Researcher: Which surface of the target, an EfeO-type cupredoxin-like domain-containing protein from a mine drainage metagenome, does this antibody Fv cover?

Target: MKRTLTTFIATLALVALGAGARPAGAAGVTNEVAAAGATSIVASSDGKFTPSTIVMHVGKTTTLHLTSSGGVHGLVSNRLHIPLTRIQPGKTVNVAVTPTKAGTYVLPCAIFCGLNHANMKLTVIVKQ

Starting design: VH: EVQLQQSGTVLARPGASVKMSCKASGYTFTSYYMHWVKQRPGQGLEWIGTISPKIDKASYNQKFKGKAKLTAVTSASTAYMEVSSLTNEDSAVYYCTRLENHDDSGTDYWGQGTSVTVSS VL: DVLMTQTPLSLPVSLGDQASISCRSSQSLLYSNRASVFEWYLQKPGQSPKLLIYKGSNRASGVPDRFSGSGSGTDFTLKISRVEAEDLGVYYCFQRLFTLTFGGGTKLEIK

This is the structural model for those sequences.
Amino acid sequence: MKRTLTTFIATLALVALGAGARPAGAAGVTNEVAAAGATSIVASSDGKFTPSTIVMHVGKTTTLHLTSSGGVHGLVSNRLHIPLTRIQPGKTVNVAVTPTKAGTYVLPCAIFCGLNHANMKLTVIVKQ
Amino acid sequence: EVQLQQSGTVLARPGASVKMSCKASGYTFTSYYMHWVKQRPGQGLEWIGTISPKIDKASYNQKFKGKAKLTAVTSASTAYMEVSSLTNEDSAVYYCTRLENHDDSGTDYWGQGTSVTVSS
Amino acid sequence: DVLMTQTPLSLPVSLGDQASISCRSSQSLLYSNRASVFEWYLQKPGQSPKLLIYKGSNRASGVPDRFSGSGSGTDFTLKISRVEAEDLGVYYCFQRLFTLTFGGGTKLEIK
């Protein structure tokens, strides 16, 4: 007994109607290239973030593209509203960050990473 | 599935060296650290050192610097440990392990152990 | 260096008993406000160690709910609500915030 399923592939052209406000709850879900505010950070086996220092601005969203070239690493910051984020080989994790206060934030690696763990940190400088 | 297969039992003389292996499969060998752990008969677990196969660099417990040497051969997906100047204190089971982070899996991977016996 | 002190060293039980194992670290393991720096392992006779509890209180995959971990900072406890024969072996606490350090072990054995 064979049932022929006719699959309608409806190609819905999603028309982006205007540059309307994105839903606040969709933060961190898009992997699109932003016109500004995207920064790639690589965590490496020698216990470093590259770059190890980044700059953000109060009220402006920066999307962090986090990858690992070796080992499992992590980031977390209550003050920058970064949830505990696991950075593992073979995956890119995107985290949207919108700082509310200027200052310098030092984020130690949040997950044991073997080599140089005690010194592994990301510095985030938030300017007005 | 991740597997760590260790080399077989070694009987050795005092003053000799032994080189043991840990062959990894089921994952990208260069993407994760490898750790080595010592366990003497009837005693606890002791961390020896950690190697990054990607950059072929190791970090050691101070107690084992000069006693143990960690290396890796990426083309064979194999980590090695050499223990030198053997004494009775080096008689132990030696484990390789890939310690996972704890957030997603709650899983680690251990080799079956290599038993080394140093007899006079 | 971080010293991990387990008590008791030996814990004789009857099957069905509740068991409690303590571990104290010489330094606080709350450095980065992460429970992930403290773990419990079980080593059954003739086997490799196996992860039992991670982040202080989370059960590893396949670990029965009769195992529970608690504590923070310097004082940690593993409890087994009803000991079964498969639970016998040596329990190790483990920290990985600074270097990697195991406790001395607690042998859970039949009276």

Modeller: Mostly loops, around Ser45, Gly71, Pro89 and Phe112 to Leu115, plus Arg86 on a strand. All structures and binding verdicts here come from computation, not measurement. Numbering runs sequentially along each chain.

Researcher: The first trial is heavy-chain Y33L. Tyr33 hydrogen-bonds to the backbone of target Ser45 and Cys113, and rests against both, Gly71 and Leu115. How does binding compare with the reference, our best design so far?

Modeller: It is predicted to be worse, with no reliable pose. Leucine cannot form those side-chain hydrogen bonds, which may be why.

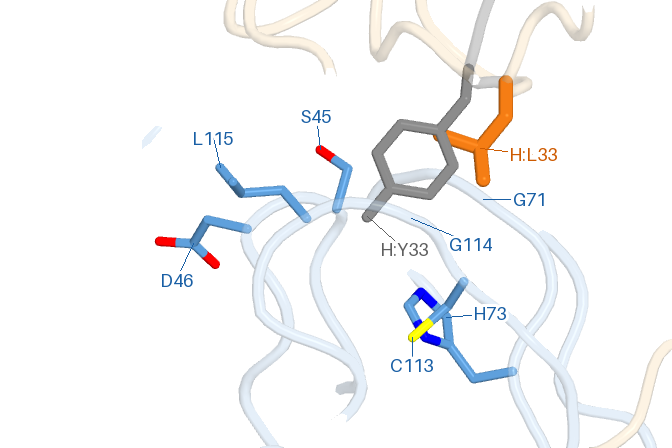
Heavy-chain Y33L near target Ser45, Gly71 and Cys113, with the old side chain gray, the new orange and target residues blue. Here and below, any dashes link polar atoms that lie close in one sampled model; the description keeps to bonds found in a majority of the models.

Researcher: Light-chain Leu100 lies against target Phe112. Is L100F harmful or helpful?

Modeller: Harmful, the prediction suggests. No convincing pose emerges; perhaps the larger, rigid ring fits poorly beside Phe112.

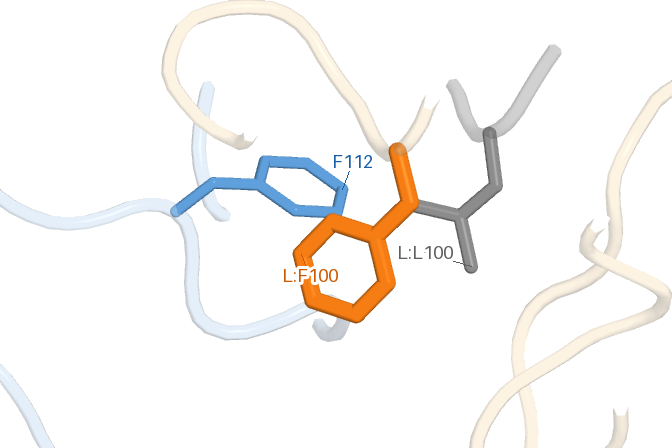
Light-chain L100F beside target Phe112.

Researcher: Heavy-chain Tyr32 contacts target Val72 and Pro89, heavy-chain Asp104 grazes Gln88, and light-chain Arg96 grazes Phe112. What is heavy-chain Y32F/D104M with light-chain R96M likely to do?

Modeller: Likely diminish binding, as modelled. The pose is uncertain, and with a hydroxyl and two charges removed together, no single swap can be blamed.

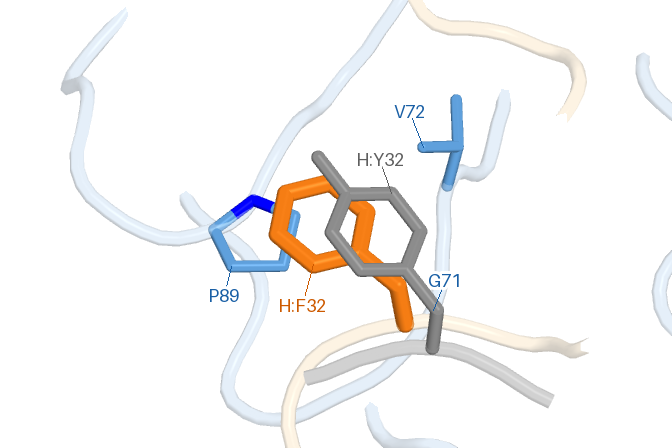
Heavy-chain Y32F with target Gly71, Val72 and Pro89.

Researcher: Heavy-chain Asn101 touches and hydrogen-bonds to target Arg86. True or false: N101Y would boost affinity.

Modeller: True, predicted affinity goes up, and this becomes the reference. Tyr101 lies against Arg86 and bonds to it through its own backbone, while light-chain Ala35 gains contact with target Leu84. The ring probably gives arginine a broader surface to rest on.

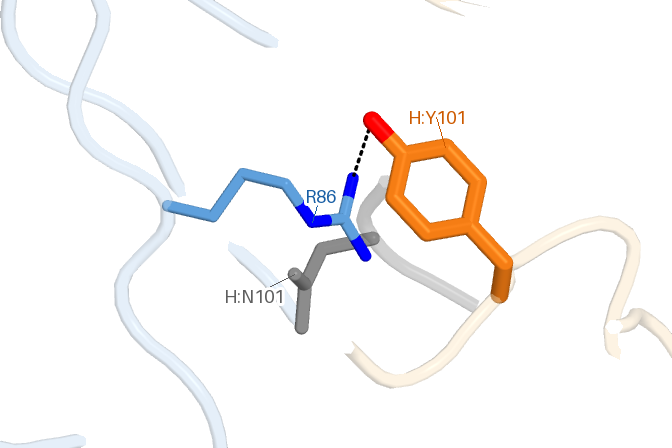
Heavy-chain N101Y at target Arg86, with the old binder laid onto the new pose.

Researcher: Light-chain Arg96 now shares a backbone hydrogen bond with target Phe112. How does R96Y compare with the reference?

Modeller: It is expected to bind better, and is carried forward. Tyr96 keeps that bond and adds contact with Ile111, a hydrophobic neighbour that plausibly suits a ring better than a charge. The pose also shifts: heavy-chain Glu100 gains a salt bridge and backbone bond to target Arg86, while heavy-chain Ser52 loses its bond to Ser45.

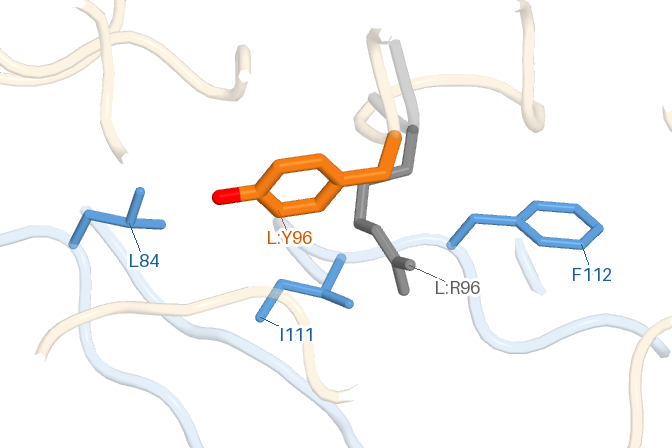
Light-chain R96Y with target Leu84, Ile111 and Phe112.

Researcher: Light-chain Leu97 touches target Ala110, and its backbone bonds to His117. Does L97M harm or help?

Modeller: Neither, by the prediction, so the reference stands. Met97 keeps the backbone bond but leaves Ala110, which light-chain Tyr31 picks up. That exchange may help even things out.

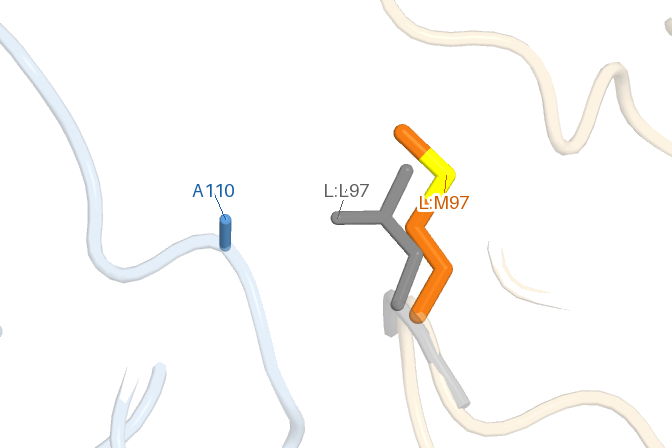
Light-chain L97M near target Ala110.

Researcher: Light-chain Phe98 only brushes target Phe112 and His117. What is F98G likely to do?

Modeller: Likely diminish binding greatly, the model says. Gly98 brushes the same residues, but light-chain Leu97 loses target Ala110 and heavy-chain Asp104 loses a salt bridge to Arg86. Direct contacts hardly explain such a drop; glycine may loosen a loop that the ring supported.

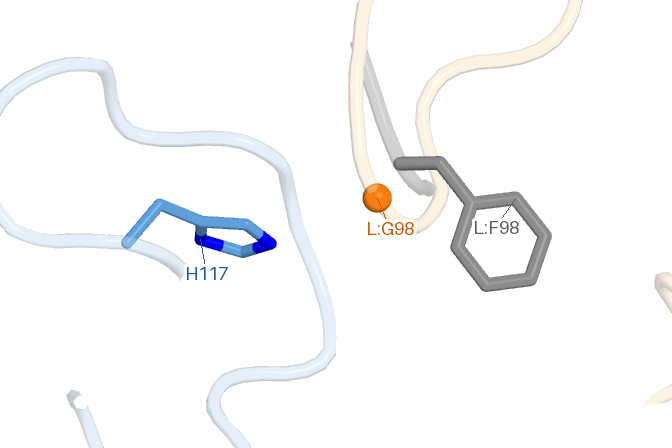
Light-chain F98G near target His117.

Researcher: Heavy-chain Tyr33 still bonds to target Ser45 and Cys113. Heavy-chain Lys54 touches Ser45 and bonds to the Ser69 backbone, and light-chain Asn33 skims Asn78. True or false: heavy-chain Y33H/K54Y with light-chain N33G would raise affinity.

Modeller: False; computed affinity goes down. His33 keeps the Cys113 bond but loses Ser45, Tyr54 gives up the Ser69 bond, and Gly33 makes no lasting contact. The lost bonds may matter, but the swaps cannot be separated.

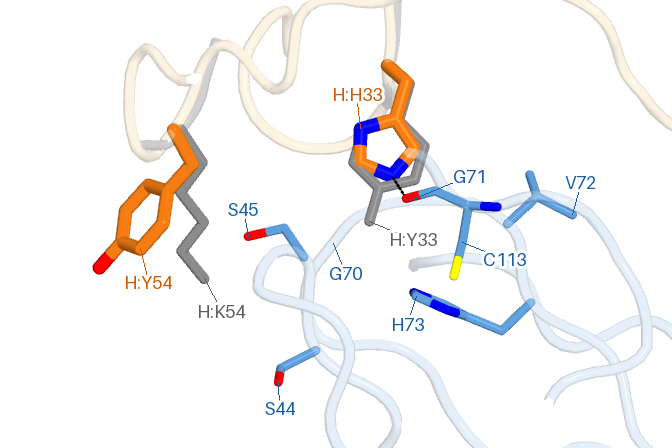
Heavy-chain Y33H/K54Y with target Ser45, Gly71, His73 and Cys113.

Researcher: Light-chain Ser36 has only marginal contact with target Leu84. How does S36A compare with the reference?

Modeller: It binds better in the prediction and becomes the reference. Ala36 is just as marginal, so the contacts leave the gain unexplained.

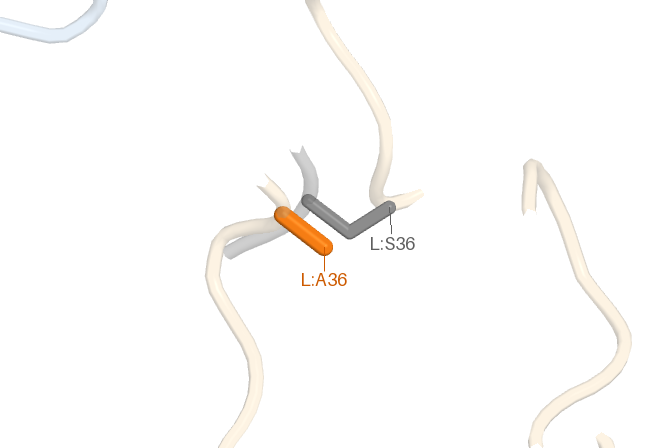
Light-chain S36A, with no target residue close enough to draw.

Researcher: Heavy-chain Ser31 touches target Pro89 and bonds backbone to backbone with Gly71. Is S31D harmful or helpful?

Modeller: Neither, as modelled, and the reference is unchanged. Asp31 keeps both contacts, presumably because a backbone bond asks little of the side chain.

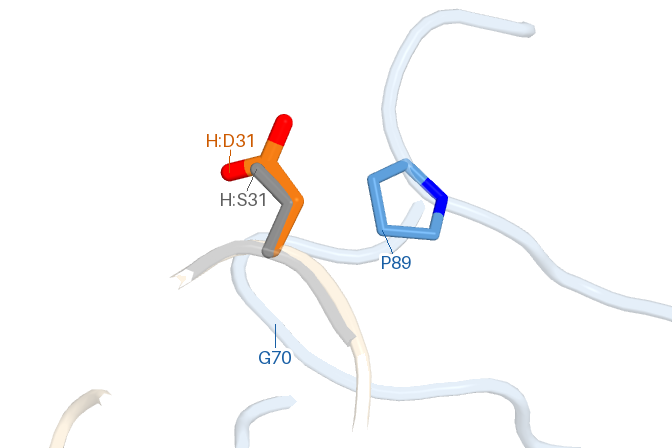
Heavy-chain S31D with target Gly70 and Pro89.

Researcher: Take heavy-chain S31D/Y33N with light-chain L29F. Ser31 has those same contacts, Tyr33 spans target Ser45, Gly71, His73 and Cys113, and Leu29 has no steady contact. What is the likely effect?

Modeller: Likely enhanced binding, by the prediction, and all three swaps are carried forward. Asp31 preserves its contacts, Asn33 keeps only the Cys113 backbone bond, and Phe29 stays off the target. Heavy-chain Ile55 gains contact with Ser45. S31D alone was neutral, which points toward the other two or the combination, but neither is isolated.

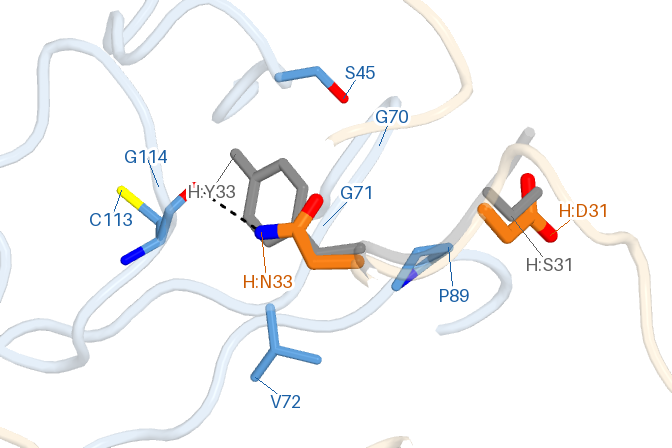
Heavy-chain S31D/Y33N with target Ser45, Gly71, Pro89 and Cys113.

Researcher: Heavy-chain Thr50 now sits against target Phe112. True or false: T50I would boost affinity.

Modeller: False; predicted affinity falls sharply, and the reference stays. Ile50 contacts Gly114 instead. The extra bulk or the missing hydroxyl may disturb a close fit against this loop.

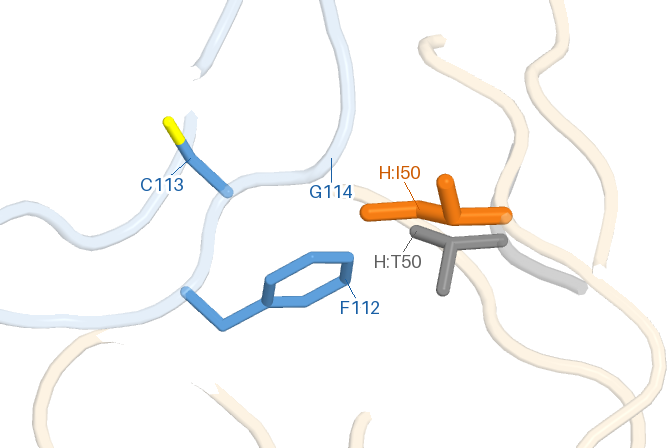
Heavy-chain T50I with target Phe112, Cys113 and Gly114.

Researcher: Heavy-chain Asp103 lies against target Arg86 and forms a salt bridge with it. How does D103L compare with the reference?

Modeller: It is predicted to bind comparably, so Asp103 stays. Leu103 spreads over Leu84, Thr85 and Arg86, while heavy-chain Asp104 takes up a salt bridge to Arg86. The new packing and substitute charge probably compensate.

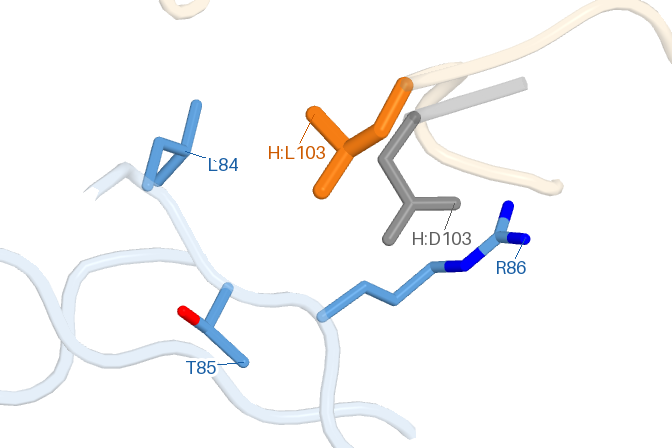
Heavy-chain D103L with target Leu84, Thr85 and Arg86.

Researcher: Heavy-chain Asp103 holds that bridge, light-chain Tyr31 touches target Val76, and light-chain Tyr96 meets Ile111 and Phe112. Is heavy-chain D103E with light-chain Y31I/Y96V harmful or helpful?

Modeller: Very harmful, according to the prediction, so none is kept. Glu103 loses the bridge, Ile31 loses Val76, and Val96 keeps the Phe112 backbone bond but loses Ile111. Heavy-chain Tyr101 also loses contacts it had with target Val72 and Ile111. Thinner hydrophobic packing is a plausible cause, though no one swap is singled out.

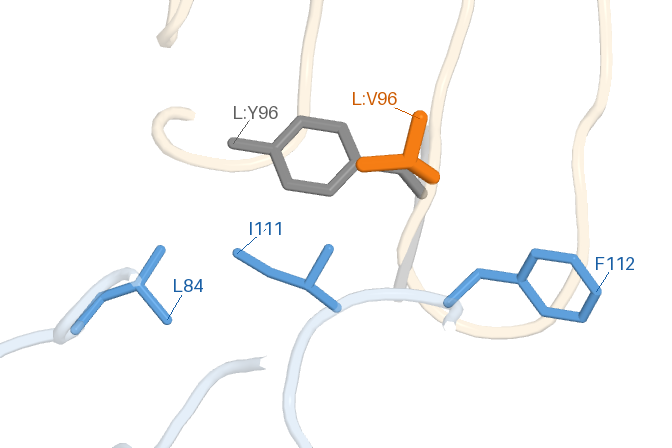
Light-chain Y96V with target Leu84, Ile111 and Phe112.

Researcher: Which design is best overall?

Modeller: The one with heavy-chain S31D/Y33N/N101Y and light-chain L29F/S36A/R96Y. It has a confidently modelled interface and is predicted to bind far better than the start.

Final design: VH: EVQLQQSGTVLARPGASVKMSCKASGYTFTDYNMHWVKQRPGQGLEWIGTISPKIDKASYNQKFKGKAKLTAVTSASTAYMEVSSLTNEDSAVYYCTRLEYHDDSGTDYWGQGTSVTVSS VL: DVLMTQTPLSLPVSLGDQASISCRSSQSFLYSNRAAVFEWYLQKPGQSPKLLIYKGSNRASGVPDRFSGSGSGTDFTLKISRVEAEDLGVYYCFQYLFTLTFGGGTKLEIK

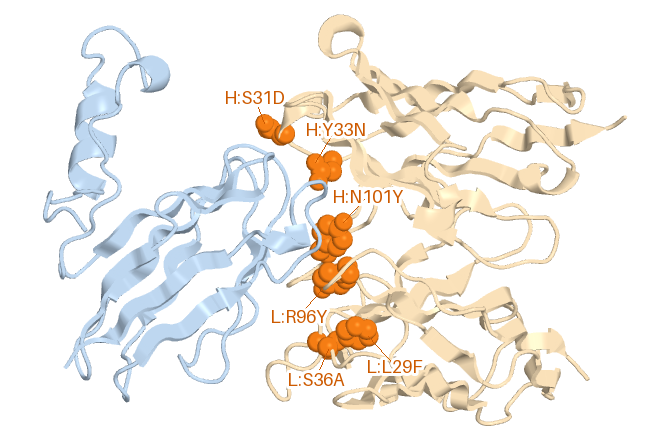
The final complex, with the target pale blue, the binder pale orange and side chains that differ from the start as orange spheres.

Researcher: So what does this target want from a binder?

Modeller: The predictions favor tyrosines at heavy-chain 101 and light-chain 96, covering target Val72 and Ile111. Around target Phe112, they prefer heavy-chain Thr50 and light-chain Leu100 to the bulkier residues tried. Target Arg86 appears to suit a nearby acidic side chain, though heavy-chain 103 need not supply it.

Hydrogen bonds involving backbone complete the interface: heavy-chain 31, 33 and 54 to target Gly71, Cys113 and Ser69, and light-chain 96 and 97 to Phe112 and His117. Heavy-chain 31 and light-chain 97 tolerate the swaps tried, while heavy-chain 33 carries tyrosine or asparagine in the favored designs. The predictions argue against leucine there, and against glycine at light-chain 98, where even a residue on the fringe of the interface seems to matter.